Mutations of a minibinder against a bacterial Ig-like domain

The site on this Ig-like domain-containing protein from a Pseudonocardiales bacterium posed a twofold chemical problem: a β-strand offered backbone groups in need of hydrogen-bond partners, while the aliphatic and aromatic side chains around it formed a broad hydrophobic surface to be shielded from water. The starting design was an 81-residue minibinder. All structures and all differences in binding came from computation, not from experiment.

Target sequence: MIQVPLPFGLGGFAISVANVSPTNAAGTVQFKDNGTNIDGPVRVFGGVAVGPFTTLRAGQHSVTAVFTPSDPTKFKSSTSNTVTFRF

Starting design: QSKHFINSLYVIPVPPRPNVKSRTYPRDDGIIVSELREKKTDKLLMRLEFRPDGSIKSFTSDDGPGNIDDLRIFESHSNNQ

Predicted starting complex, target first:
């Protein structure tokens, strides 16, 4: 069991996916882990935004997504429900 | 007043790999591809393909095509409220 928790002991990798409605809503999605941005915003393509592969520490995580419309006169920003899990 | 712009959010844990690069891009047919590759060799370690509705179309690992049912998925959906 003598594994040293060096940089490779950060829990694991994950990818986040948000489904945005309506499918023609243009904008970006910022994924967050425990309130902290996971990289930068990603564009929505056809109603879906796919975040980058990212490292998450071991322990408890609360992941959210925040949609920011390209045209705020047509759509409002929104925040997803929270995905919770333990790594 | 529009409170359901994000209908669902899910997180797919994947095996950790050192020294990797990733890329996400849309295909001409509307499929969104996310790839994880080793930096030194450019070897494909994982590819996920997503349909426009957010569902997973395919999963490939360095062992070849995978079974989507083997993925651990943590998810949340908006309730109609």
């Amino acid at each position: 069991m003598i594994q040293v928790p060096l940089p490779f002991g950060l829990g694991g990798f994950a990818i986040s996916v948000a489904n945005v409605s309506p499918t023609n809503a243009a904008g970006t999605v910022q994924f967050k882990d425990n309130g902290t941005n996971i990289d930068g915003p990603v564009r929505v393509f056809g109603g879906v935004a796919v975040g980058p592969f990212t490292t998450l520490r071991a322990g408890q995580h609360s992941v959210t997504a925040v949609f920011t419309p390209s045209d705020p006169t047509k759509f409002k920003s929104s925040t997803s429900n929270t995905v919770t899990f333990r790594f | 007043q529009s409170k359901h712009f994000i209908n669902s959010l899910y997180v797919i844990p994947v095996p950790p790999r050192p020294n990797v690069k990733s890329r996400t891009y849309p295909r001409d047919d509307g499929i969104i591809v996310s790839e994880l590759r080793e930096k030194k060799t450019d070897k494909l370690l994982m590819r996920l393909e997503f349909r426009p509705d957010g569902s997973i179309k395919s999963f490939t690992s360095d062992d070849g095509p995978g079974n989507i049912d083997d993925l651990r998925i943590f998810e949340s959906h908006s309730n109609n409220q």

In the starting design, which served as the first lead, binder residues 5 to 14 (mostly strand 1) paired with the target backbone from S21 to F13. Strands 2 to 4 of the binder covered target F45, V48, V50 and F53.

(1) S2N, N7Q and S78Q left predicted affinity about the same, and the starting design remained the current lead. In strand 1, Q7 kept the backbone pairing with target N19 but lost the asparagine's hydrogen bond to target S21, suggesting that this bond was dispensable. Both mutated loop residues stayed peripheral.

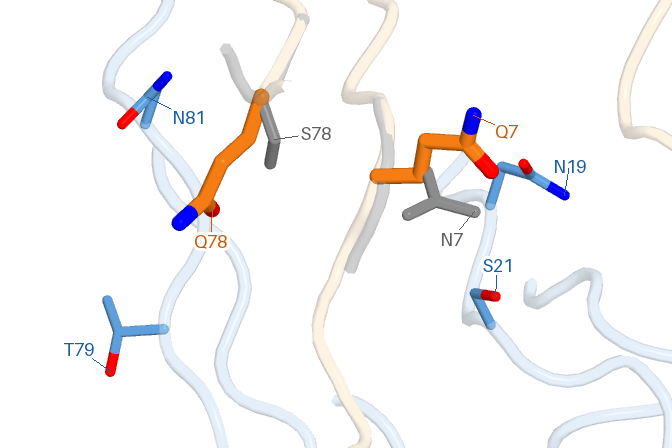
N7Q and S78Q near target N19, S21 and N81, with old side chains in gray, new ones in orange and target residues in blue. Each close-up shows one of several predicted models, with close polar atoms joined by dashes; a bond that most other predictions lack is treated as absent in the text.

(2) The variant with S2T, I6L, N7G and R51Q was predicted to bind about as well as the current lead and was not kept. Strand 1 slid: G7 paired with target V17 instead of N19, and L6 moved to target F31, V63 and V83. New contacts from T2 to target P22, F67 and F75 may have offset the losses.

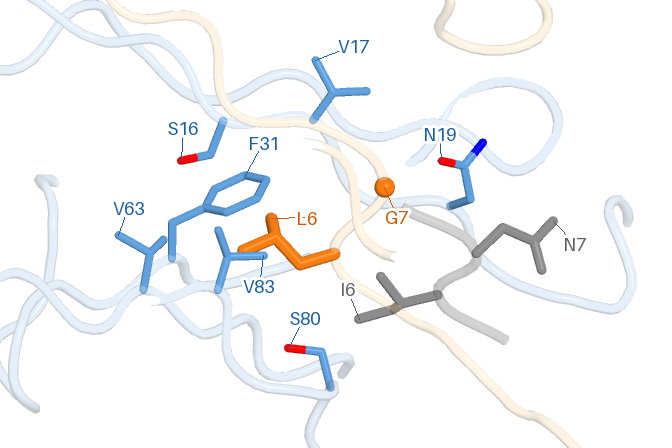
I6L and N7G near target V17, F31 and V63, with the old binder laid onto the new pose.

(3) P16D, T41D and F74V lowered predicted affinity and were discarded. Loop residue V74 still met target F85 and added V83, but the binder shifted, separating its F5 from target S21 and its I6 from target V66 and F67. Neither aspartate made substantial contact, and the responsible mutation could not be identified.

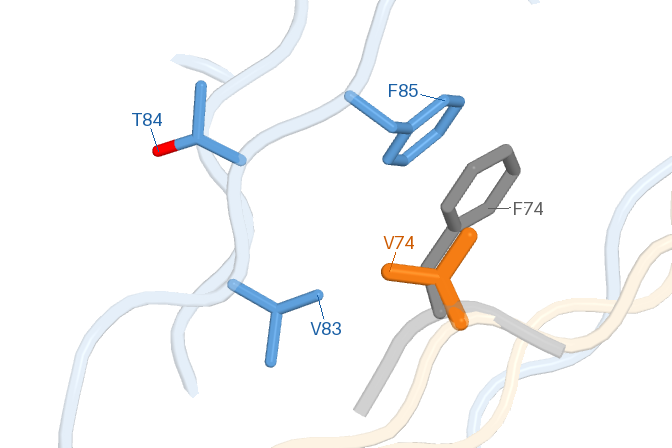
F74V beside target V83, T84 and F85.

(4) With L9N, R17A and M46L, predicted affinity was essentially unchanged, so the current lead stood. Binder L9 had occupied a hydrophobic patch around target F31, V63 and A65; in a shifted pose, the polar N9 hydrogen-bonded to target S16. On strand 4, L46 settled against target F13 and F53, possibly compensating.

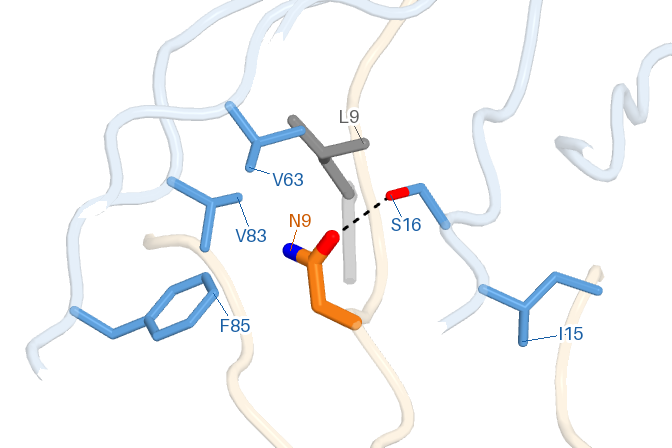
L9N near target S16, V63 and F85, with the old binder laid onto the new pose.

(5) Y10E, I12S and P16E gave a variant predicted to bind far worse, and it was dropped. Binder Y10 and I12 had paired with and rested against target V17 and I15. The variant could not be placed reliably, so its contacts were unknown, but polar replacements plausibly suited this hydrophobic stretch poorly.

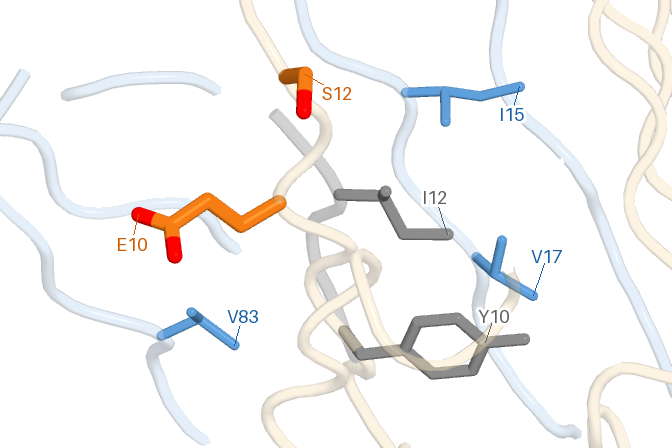
Y10E and I12S near target I15 and V17, with the variant laid onto the earlier design's pose.

(6) Predicted affinity was also far lower with Y10F, V14L, F50M and E75S, which were rejected. Binder F10 paired with target I15 instead of V17, while L14 lost the valine's backbone bond to target F13 and its contact with target F53. On strand 4, M50 no longer reached target I15. These losses at positions 14 and 50 may have loosened the strand register.

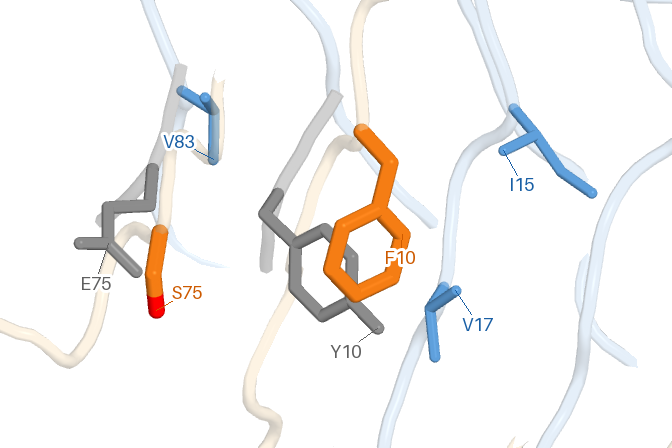
Y10F and E75S near target I15, V17 and V83, with the old binder laid onto the new pose.

(7) F5I, L9A and E35D made no clear difference to predicted binding and were not retained. The small A9 gave up the leucine's hydrophobic patch, but the strand slipped so that I5 met target A18, V20, A65 and S80. Binder H4 and I6 took over the pairing with target S21 and N19, which suggested a comparable alternative register.

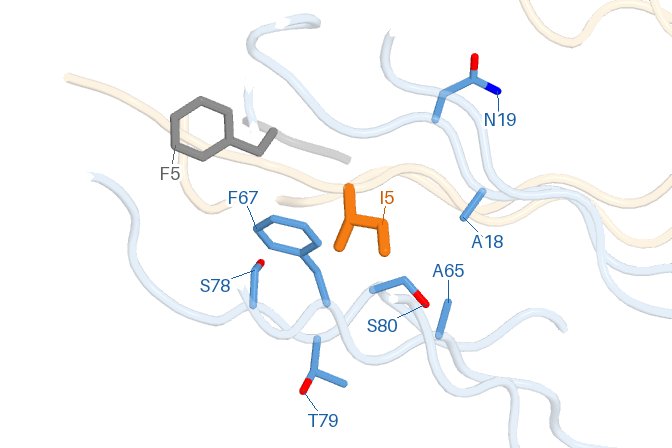
F5I near target A18, A65 and S80, with the old binder laid onto the new pose.

(8) A variant carrying I6M, E35K and F74L roughly matched the current lead in predicted affinity and did not replace it. Binder I6 had lain against target A65, V66, F67 and S80, whereas M6 paired with the backbone of target N19 as the strand slipped again. Loop residue L74 touched target V83 as well as F85, and K35 stayed marginal.

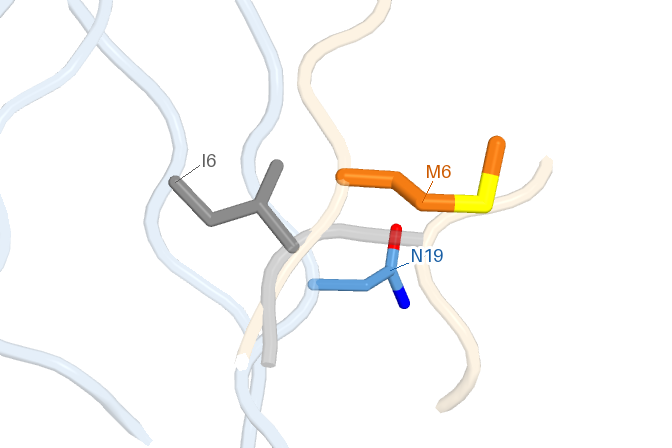
I6M beside target N19, with the old binder laid onto the new pose.

(9) L9M, P13Q and I68V raised predicted affinity, and this variant became the current lead. Binder M9 kept the leucine's contacts and also reached target A18, perhaps because its longer, flexible side chain fitted the patch more fully. Q13 lay against target F87 as the proline had, and V68 made no lasting contact. No mutation could be credited alone.

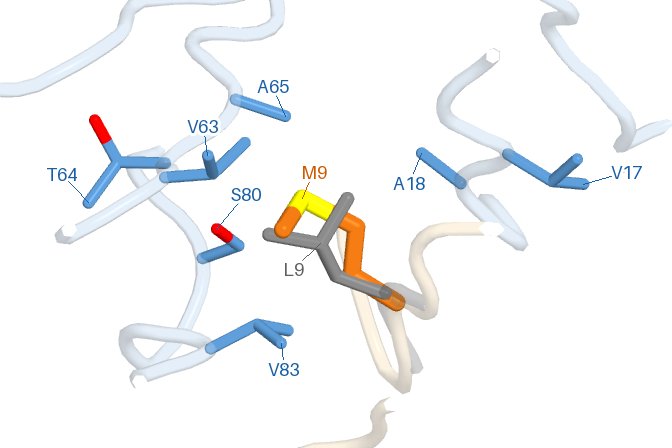
L9M among target A18, V63, A65, S80 and V83.

(10) Adding S8K, I31T and D69K had little effect on predicted affinity, and none was carried forward. Binder K8 preserved the backbone pairing with target N19 and exchanged the serine's additional hydrogen bond for packing against that residue. Positions 31 and 69 remained outside the interface.

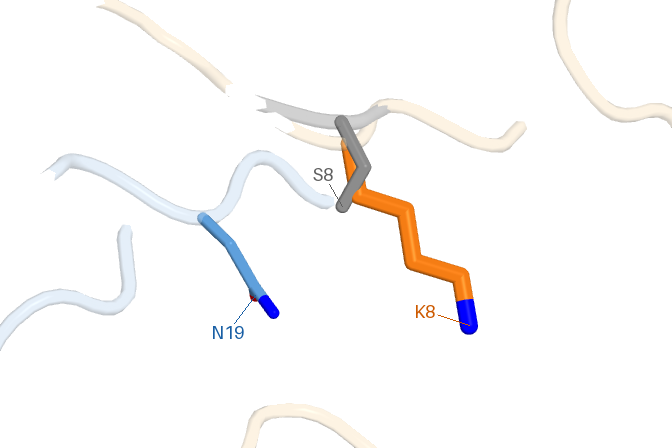
S8K beside target N19.

(11) The combination of Y10F, P16A, V20A and L36T was predicted to bind better and became the current lead. Binder F10 held target V17 just as the tyrosine had, and A16 stayed against target F13. A20 now met target F53, which T36 also retained. The smaller side chains may have allowed closer seating, since binder V14 gained target A14 and I15, although binder I12 and L48 lost packing contacts.

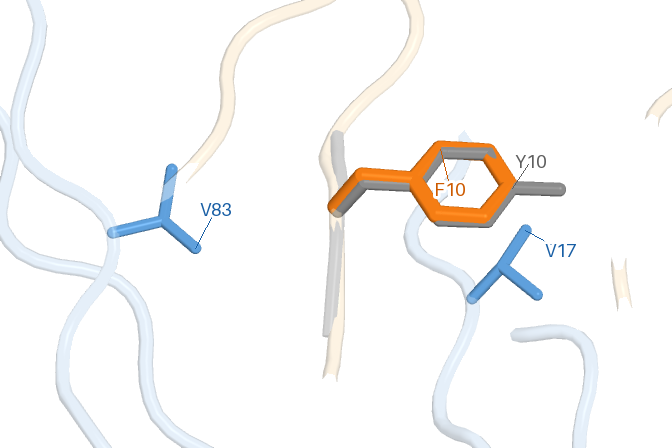
Y10F beside target V17 and V83.

(12) Predicted affinity held steady with S2W, F5D and N7S, leaving the current lead in place. Binder D5 and S7 maintained the backbone bonds to target S21 and N19, and W2 found no stable partner. Tolerance of a charge in place of an aromatic ring suggested that position 5 contributed mainly through its backbone.

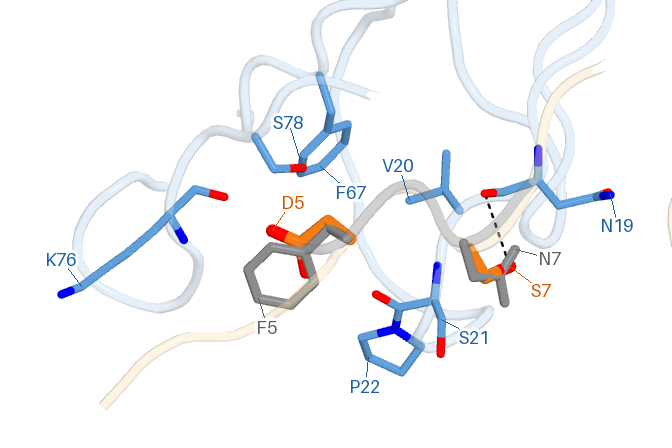
F5D and N7S near target N19, S21 and F67.

(13) M9L, Q13M, P15W and T24N sharply lowered predicted affinity and were set aside. Binder L9 and M13 reproduced the earlier contacts, while the bulky W15 reached target V4. On strand 2, N24 lost the threonine's contact with target F45 and bonded to the backbone of target V50 and G51. Losing the loop proline or the strand-favoring threonine may have mattered, but the contacts did not explain so large a drop.

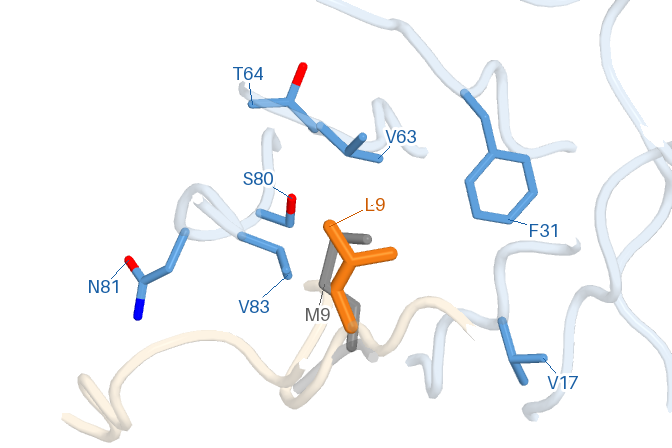
M9L among target F31, V63, S80 and V83.

(14) With N7M, I12E and P18R, the binder was predicted to bind far worse, and the current lead was kept. Binder N7 and I12 had paired with target N19 and I15; no dependable model of the new complex emerged. Because position 7 had tolerated other substitutions, a charge at position 12, beside hydrophobic target I15, was a plausible but unproven cause.

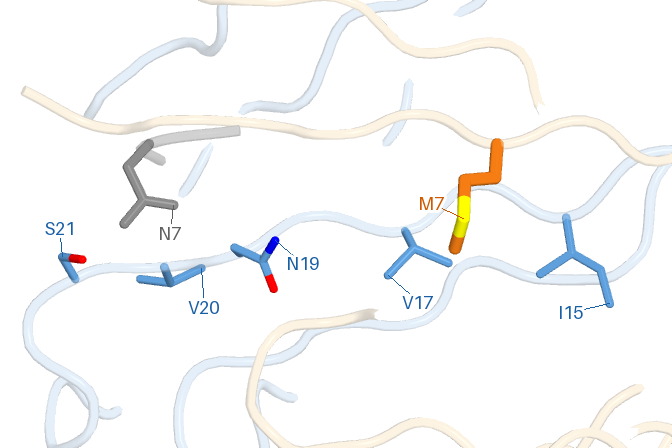
N7M near target N19 and S21, with the variant laid onto the earlier design's pose.

(15) F10Y, Q13R and R17K yielded higher predicted affinity, and all were adopted into the current lead. Binder R13 stayed against target F87 and added a hydrogen bond to the backbone of target G11, consistent with arginine's long aliphatic stem and polar tip. Loop residue K17 engaged target F53 more closely, while the restored Y10 made the same contacts as the phenylalanine.

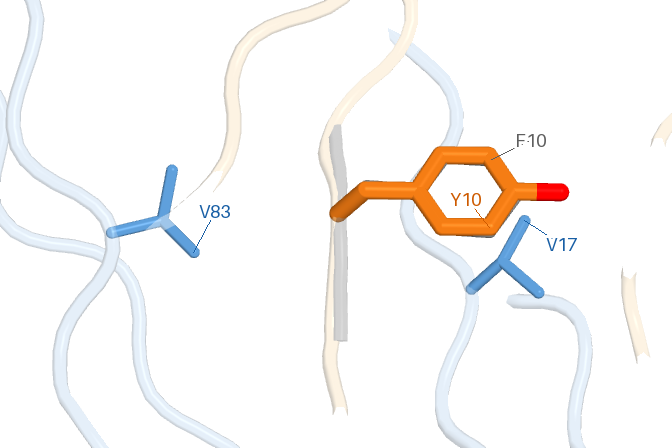
F10Y beside target V17 and V83.

(16) I12G, R13K and T24D made predicted affinity far lower and were not kept. In a shifted pose, G12 lost the pairing with target I15, K13 lost target G11 and F87, and D24 only grazed target F45 and V50. Glycine may have destabilized the strand, and aspartate probably suited its nonpolar neighbors poorly.

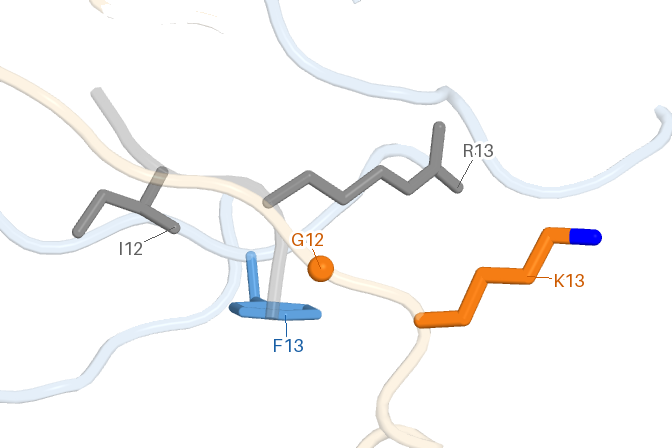
R13K and I12G near target F13, with the old binder laid onto the new pose.

(17) The variant with F5L, V11T and F74M was predicted to bind much like the current lead, which was retained. Binder L5 kept the backbone bond to target S21, and M74 still covered target F85 and F87. T11 lost the valine's contacts with target V63 and V83 but hydrogen-bonded to target S16, possibly an even exchange.

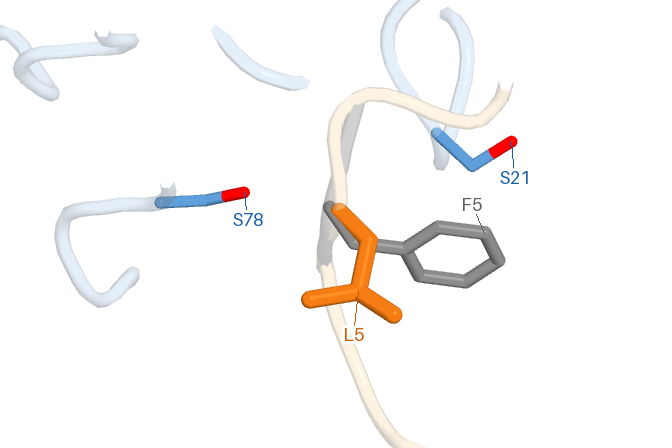
F5L beside target S21 and S78.

The best design was variant 15, with far higher predicted affinity than the start and a confidently modelled interface. Its net mutations were L9M, P13R, P16A, R17K, V20A, L36T and I68V.

Final design: QSKHFINSMYVIRVPAKPNAKSRTYPRDDGIIVSETREKKTDKLLMRLEFRPDGSIKSFTSDDGPGNVDDLRIFESHSNNQ

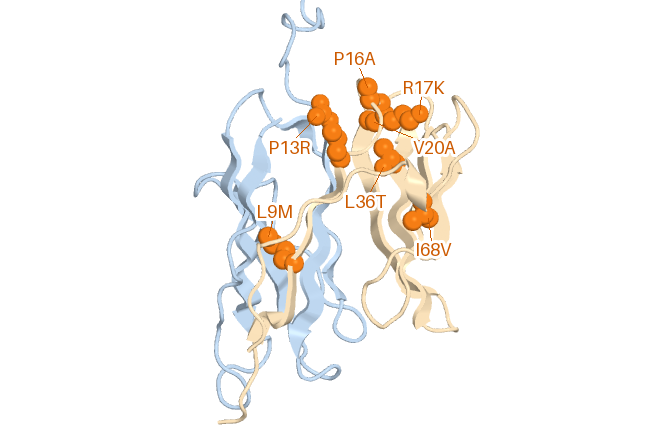
The final complex, with the target in pale blue, the binder in pale orange and side chains that differ from the start as orange spheres.

Overall, the predictions favored a binder strand paired along target F13 to S21, with nonpolar side chains at binder positions 6 and 9 covering the adjoining hydrophobic surface. The better designs had methionine at 9, an aromatic ring at 10, and β-branched isoleucine and valine at 12 and 14; the best added arginine at 13, spanning target G11 and F87. Smaller residues at binder positions 16, 20 and 36 accompanied a gain near target F13 and F53, while binder T24 and F50 covered target V50. Positions 5, 7 and 8 accepted varied side chains.

The predictions disfavored serine, glutamate or glycine at binder position 12, asparagine or aspartate at 24, and the combination containing V14L and F50M. Because mutations were always made in groups, each of these preferences remained an inference.